Tuning a minibinder against a HicB family antitoxin

The chemical problem at this site is that greasy and polar groups sit side by side. A target helix presents isoleucine, leucine and tyrosine among lysines and serines, so a binder has to cover nonpolar surface while leaving the neighbouring polar groups with either water or a partner. The target is a type II toxin-antitoxin system HicB family antitoxin from Nitrososphaerota, possibly just one domain of it, and the binder is a 93-residue minibinder. Every structure and binding outcome here is predicted rather than measured.

Target sequence: MSEKRDYSILLKKDGTFYVGQCLEIPQARGQGNTKAEAIEDTKKAIKICKSYLESKKKLSSKLVTVSI

Starting binder: MIELIALVLEEGLEIKDKTPVKPSILSEAFSELLNAKNEEELENNALTFLPYLVRNFSKESIKKMKEIAEKYVGKPVSKEEIKEIMSEIMKSQ

A model of the two together, with the target as the first chain:
């Protein structure tokens, strides 16, 4: 369990199906024949995108924290 | 980037519930990947495409795709070569 976060999903109808897109990770998109299916599919995409980004961070061997 | 793609494909082997993506959406996402203008755009489009890829194909197909990607891990590859590799991966179906 690396992280617990709330994610926001925008739903859009594209023809006969729905597309979801995560606001926090815009590359994470899903699709489905119903809104619920699109949401669930987008959640799966979020997991995959998080895994890629976490692995990228490990490969860089560097973590920088900044405050504004 | 190829190393990260191979890692994502390996994690795709752990997905228990495969929900195939509509062919038009998969094709569109792949086209966006191939049309990326720079390496930043290529990575962003790959992040969009890879979740669709791993959900759409069987574990056996993903293993084959991972093997293709692993042939290029550790090599200096250009943006154009990455697109060619991704095309090879898709043709493995």
């Amino acid at each position: 369990m690396s992280e617990k976060r709330d994610y926001s999903i925008l739903l859009k109808k594209d023809g006969t199906f729905y597309v979801g897109q995560c606001l926090e990770i815009p590359q994470a998109r899903g699709q489905g024949n119903t809104k619920a299916e699109a949401i669930e599919d987008t959640k799966k995409a979020i997991k995959i995108c998080k895994s890629y980004l976490e692995s990228k961070k490990k490969l860089s061997s560097k973590l920088v924290t900044v405050s504004i | 980037m190829i190393e990260l793609i191979a890692l994502v494909l390996e994690e795709g082997l752990e997905i228990k519930d495969k929900t195939p993506v509509k062919p038009s959406i998969l094709s569109e996402a792949f086209s966006e990947l191939l049309n990326a203008k720079n390496e930043e755009e290529l990575e962003n489009n790959a992040l969009t495409f890879l979740p669709y890829l791993v959900r759409n194909f069987s574990k056996e197909s993903i293993k084959k795709m991972k093997e293709i990607a692993e042939k290029y891990v550790g090599k200096p590859v250009s943006k154009e070569e990455i697109k060619e590799i991704m095309s090879e991966i898709m043709k493995s179906q």

At the start, the binder's first helix lies along target S51, Y52, S55, K56 and L59. The following loop and second helix reach target K44, I48, Q31, F17 and R29, and the third helix runs from target K56 past I48 to D41. Both chains have a Y52, so watch which one is meant. A script picks the mutations, and each design is built on and compared with the incumbent, the best design so far.

With E11R and I25T in place, the binder is predicted to underperform the incumbent. Binder E11, in the first helix, hydrogen bonds to target S51, while I25, in the second, rests against target F17 and Q31. The variant has no reliable docked structure. Either a positive charge near the target's lysines or the loss of nonpolar bulk could be responsible, and neither mutation is kept.

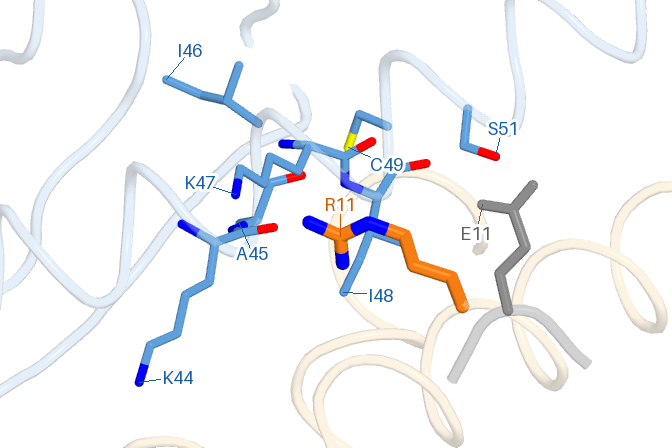
E11R overlaid on the earlier pose near target K44, K47, I48 and S51, with the old side chain gray, the new one orange and target residues blue. Only one of the repeated predictions is pictured each time, with dashes for its possible hydrogen bonds; the description keeps to bonds found in a majority of the models.

In the modelling, L4N with V8A appears to boost binding. Both are in the first helix. Binder L4 lies against target Y52, S55, K56 and L59; asparagine gives up L59 but adds hydrogen bonds to S55 and the backbone of K56. Binder A8 still touches target Y52, as valine did. Nearby, binder I5 gains target Y52 and binder L7 gains target S51 and S55, while binder T19, K22 and Y52 lose their hold on target K44, F17 and R29 respectively. Smaller side chains may let the helix settle closer, though the credit can't be divided. This becomes the incumbent.

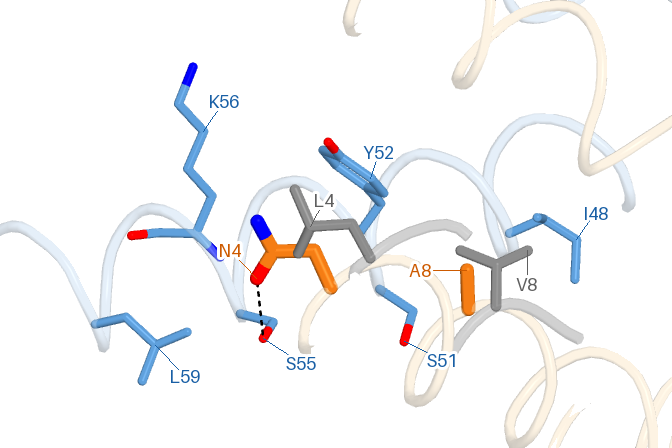
L4N and V8A beside target S51, Y52, S55, K56 and L59.

Should R55K be adopted, the target is expected to be held more tightly. At this third-helix position, arginine and lysine both form a salt bridge with target D41 and a hydrogen bond to the backbone of target R29. The contacts therefore don't explain the gain, although lysine's compact charged tip may fit more easily. K55 is carried forward.

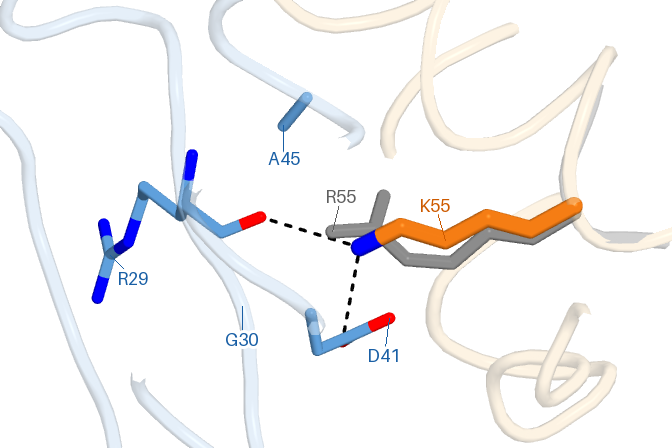
R55K with target R29, G30, D41 and A45.

The predicted effect of E11Y plus P20I on binding is strongly negative. Binder E11 now lies against target K47, I48 and S51, and loop residue P20 only grazes target Q31. The variant can't be placed with confidence. Tyrosine removes a charge that may suit the nearby lysine, and replacing proline could loosen the loop. Both are dropped.

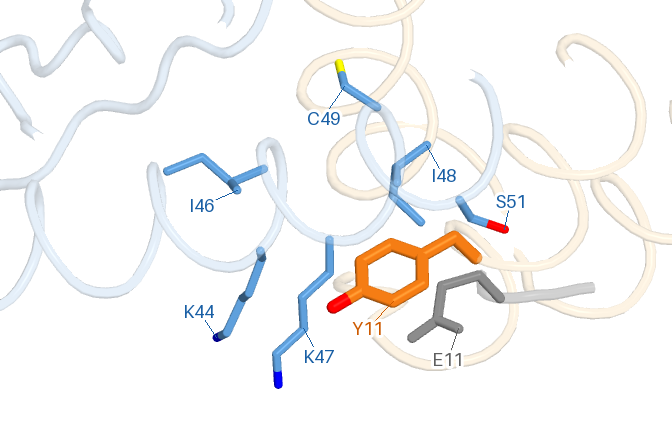
E11Y overlaid on the earlier pose near target K44, K47, I48 and S51.

N4M in the binder is expected to lower affinity for the target sharply. Methionine can't reproduce asparagine's side-chain hydrogen bonding around target S55 and K56, and no dependable complex emerges. That suggests a short polar residue matters in the current arrangement, even though the starting design docks with leucine here. N4 stays.

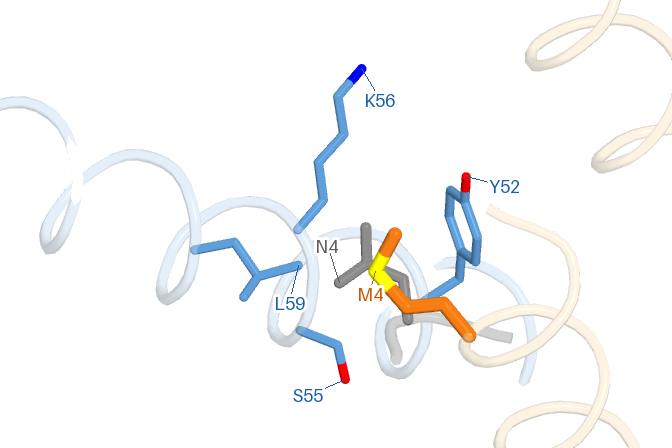
N4M beside target Y52, S55, K56 and L59.

Against the target, the E43P variant is predicted to perform far worse than the incumbent. Binder E43, in the third helix, nestles against target Y52 and K56, hydrogen bonding to the tyrosine and pairing with the lysine's charge. Proline can form neither bond and may also distort the helix, which could be why no clear binding mode is found.

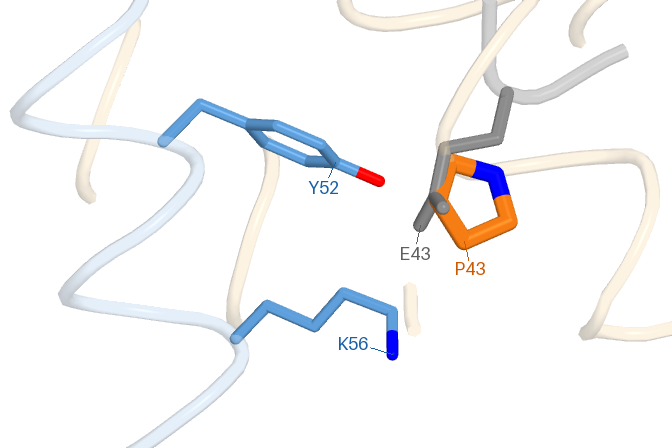
E43P next to target Y52 and K56.

With Y52D in place, the binder falls far short of the incumbent in the prediction. The binder's own Y52, in the third helix, only brushes target R29, yet the variant has no trustworthy placement. So faint a contact doesn't explain that. The ring may instead support the binder's fold, a job for which a small charged residue is poorly suited.

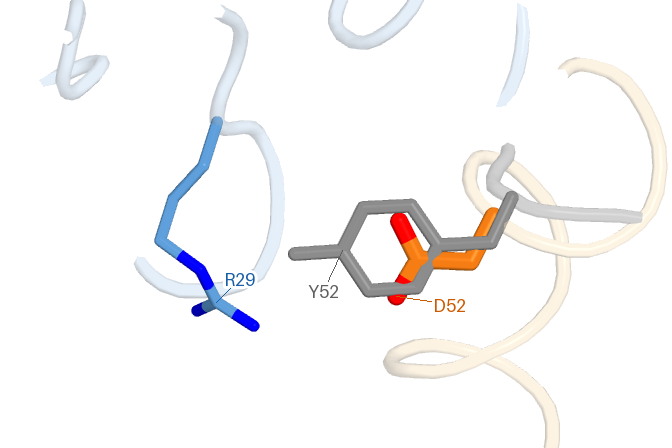
Binder Y52D near target R29.

As computed, M1L with E11F appears to compromise binding severely. Binder M1, at the chain's tip, hardly reaches target Y52, whereas E11 sits against target K47, I48 and S51. There is no reliable new structure to inspect. Another aromatic at position 11 is the likelier culprit, but M1L can't be cleared, and neither is kept.

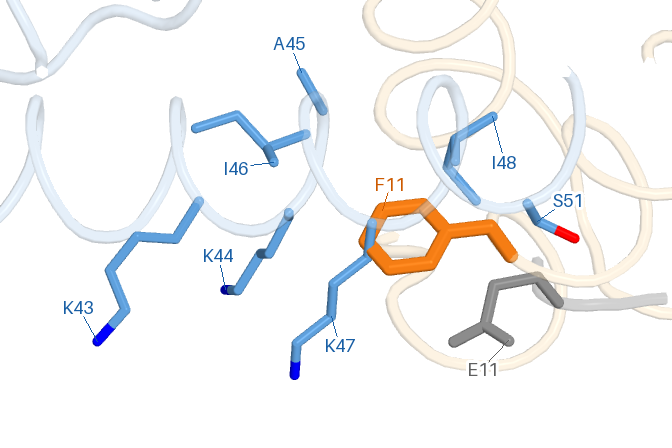
E11F overlaid on the earlier pose near target K44, K47, I48 and S51.

Should L50W be adopted, the modelled hold on the target will be far weaker. Binder L50, in the third helix, leans on target Y52, and with tryptophan the docking becomes uncertain. Binder N4, I5, A8, E43 and L47 already surround that tyrosine, so there is probably no room for an indole. L50 stays.

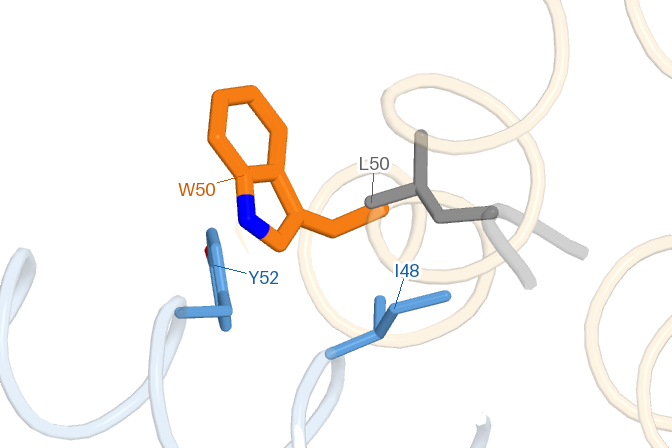
L50W beside target I48 and Y52.

The computed effect of E28R on binding is positive. Neither glutamate nor arginine makes a lasting contact with the target from this second-helix position, so the interface offers no direct explanation. A change in overall charge or in the binder's internal interactions is possible. R28 joins the incumbent.

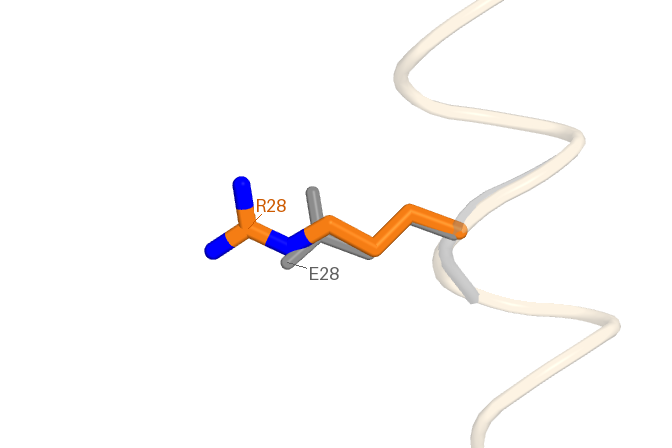
E28R, with no target residue close enough to be drawn.

T48S and P51T together are expected to lower affinity substantially. In the third helix, binder T48 skims target Q27, and serine gains a hydrogen bond to its backbone. Binder P51 fits against target A45, I48 and C49, while threonine loses C49. Elsewhere, binder P20 and V21 pick up target Q31 and binder E11 bonds to target S51, but binder N4 loses its hydrogen bonds and binder E3 leaves target L59. The binder seems to shift at the expense of the start of its first helix. The pair is discarded.

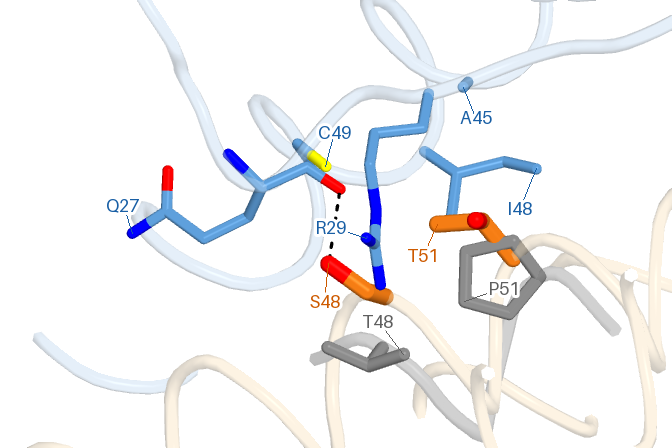
P51T and T48S with target Q27, R29, A45, I48 and C49.

Against the target, the variant with K22R and P51V is modelled as worse than the incumbent. Binder K22, in the loop, has no steady partner, while arginine reaches target F17, Q31 and N33. Valine at 51 loses target C49 just as threonine does. The same gains at target Q31 and S51 appear, while binder N4 loses target S55 and binder E3 loses target L59. The shared pattern points to replacing P51 as the cause, and the extra loop contacts apparently don't make up for it.

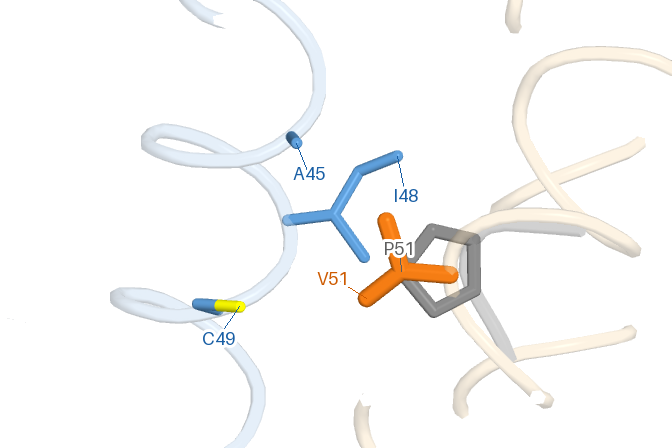
P51V against target A45, I48 and C49.

With L7F and K22R in place, the binder roughly matches the incumbent's predicted binding. In the first helix, phenylalanine keeps leucine's contact with target S55 and the backbone hydrogen bond with target S51. Binder R22 merely grazes target F17 here, so its wider reach alongside P51V probably depends on that shifted pose. The incumbent stands.

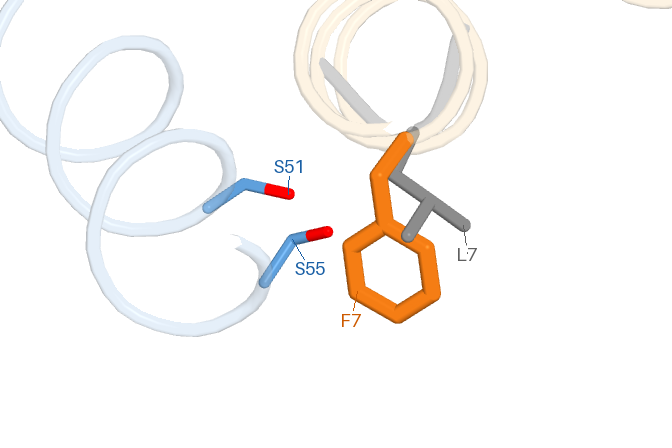
L7F beside target S51 and S55.

In the prediction, T48D appears to compromise binding badly. Binder T48 makes only glancing contact with target Q27, and the aspartate variant finds no convincing position. That contact alone doesn't account for the loss, but a carboxylate partly shielded from water without a positive partner would be costly. T48 stays.

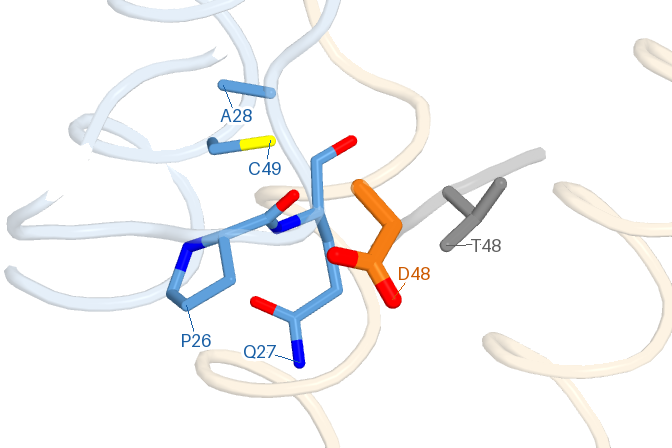
T48D overlaid on the earlier pose near target P26, Q27, A28 and C49.

Should E43N be adopted, the target is predicted to be held much more weakly. Asparagine still touches target Y52 and K56 and still hydrogen bonds to the tyrosine, but the salt bridge is gone. Binder E39 takes over pairing with target K56 and binder A46 meets target Y52, while binder I5, L7 and E11 lose contacts with target Y52, S51 and I48 respectively. Taken with E43P, this suggests the negative charge is needed at position 43 itself to keep both helices seated.

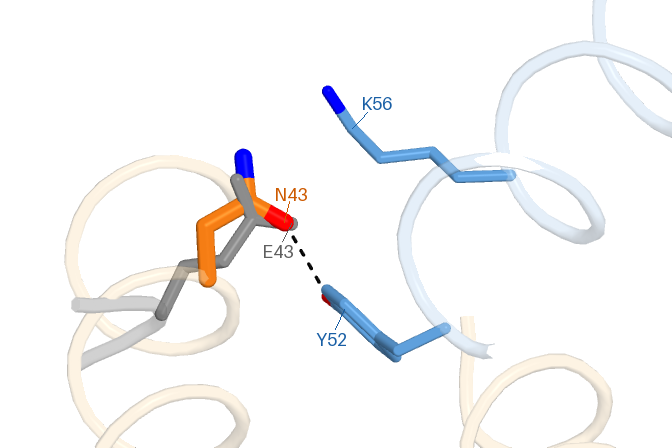
E43N next to target Y52 and K56.

The modelled effect of L7F alone is about neutral. Contact with target S55 and the backbone hydrogen bond with target S51 again persist, so the larger ring seems to add nothing, and it isn't kept. This also implies that K22R does little when paired with it.

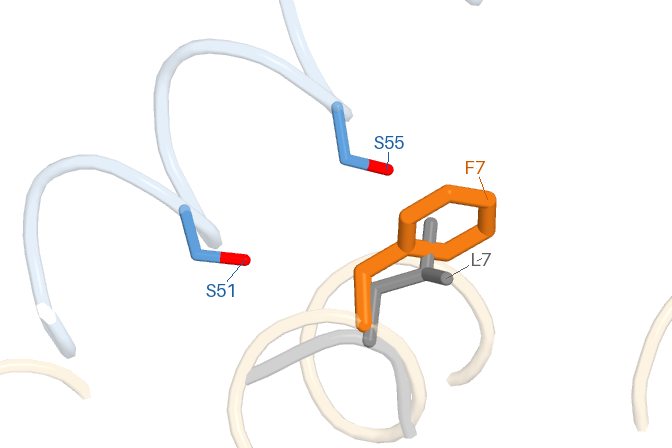
L7F with target S51 and S55.

Y52F and S61T in the binder are expected to lower affinity greatly. Binder Y52 has only its marginal contact with target R29, and S61, in the fourth helix, has no steady one. The variant can't be docked reliably, and the contacts don't say why. Both replacements of this tyrosine remove its hydroxyl, which may matter, but here a beta-branched threonine could also be disturbing the fourth helix.

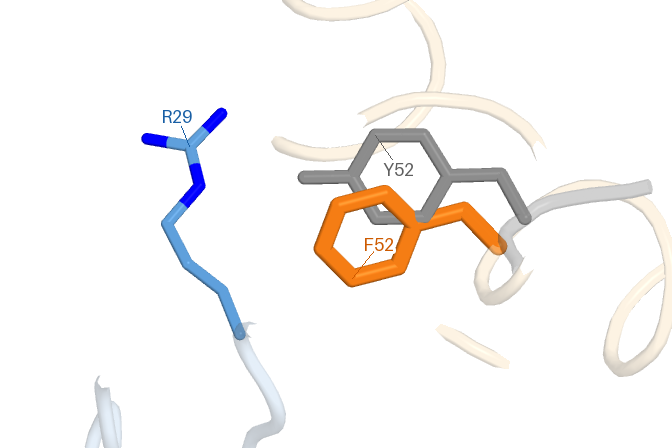
Binder Y52F near target R29.

Against the target, the N44D variant is computed to perform on par with the incumbent. Asparagine and aspartate both hydrogen bond to target Q27 from the third helix. They are similar in size and each can accept a bond from a glutamine amide, which likely explains the tolerance. The incumbent keeps N44.

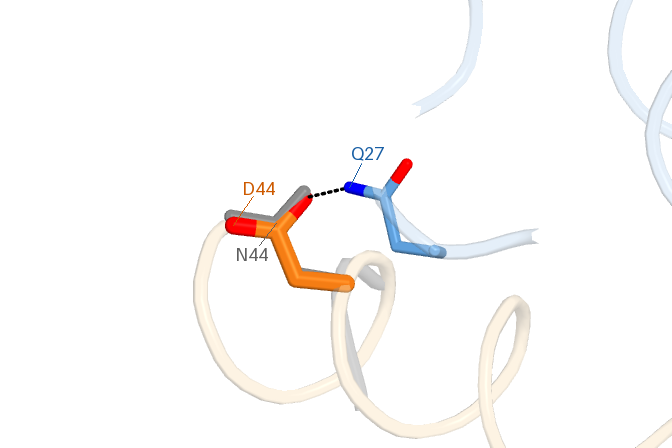
N44D beside target Q27.

With E3S and E11K in place, the binder is predicted to underperform the incumbent by a wide margin. Binder E3, in the first helix, rests on target L59, whereas serine only brushes target S55 and L59. Lysine at 11 keeps target K47 and S51 but loses I48, and binder K16 and D17 lose their backbone hydrogen bonds with target K44. Repulsion from target K44 and K47 could be displacing the loop, though E3S may contribute too. Neither is kept.

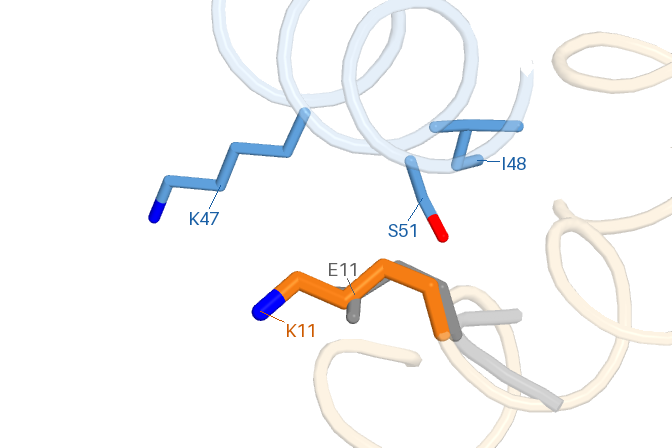
E11K beside target K47, I48 and S51.

The best design overall carries L4N, V8A, E28R and R55K. It is predicted to bind far better than the start, and its interface is modelled with confidence.

Final binder: MIENIALALEEGLEIKDKTPVKPSILSRAFSELLNAKNEEELENNALTFLPYLVKNFSKESIKKMKEIAEKYVGKPVSKEEIKEIMSEIMKSQ

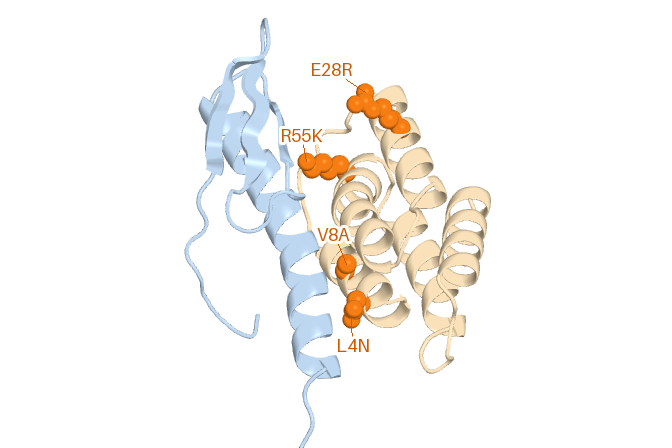
The whole final complex, with the target pale blue, the binder pale orange and side chains that differ from the start as orange spheres.

The predictions favor a binder whose first and third helices close around target I48 and Y52. Binder I5, A8, L47 and L50 cover the tyrosine, while I15, P51 and V54 cover the isoleucine, so small to medium nonpolar side chains suit this middle stretch. Proline is preferred at 51, where it also reaches target C49. Around that patch, the models favor asparagine at binder position 4 for target S55 and the K56 backbone, glutamate at 43 for target Y52 and K56, and lysine at 55 for target D41. Glutamate at 11 also looks worth keeping beside the target's lysines: every design that replaces it fares worse, although each carries a second mutation.

Binder position 7 accepts leucine or phenylalanine, and 44 accepts asparagine or aspartate. Arginine at 28 and tyrosine at 52 are favored for reasons the contacts don't reveal. The predictions argue against methionine at 4, tryptophan at 50, aspartate at 48 or 52, removing the charge at 43, and gaining loop contacts near target Q31 at the cost of the first helix's hold on target S55 and L59.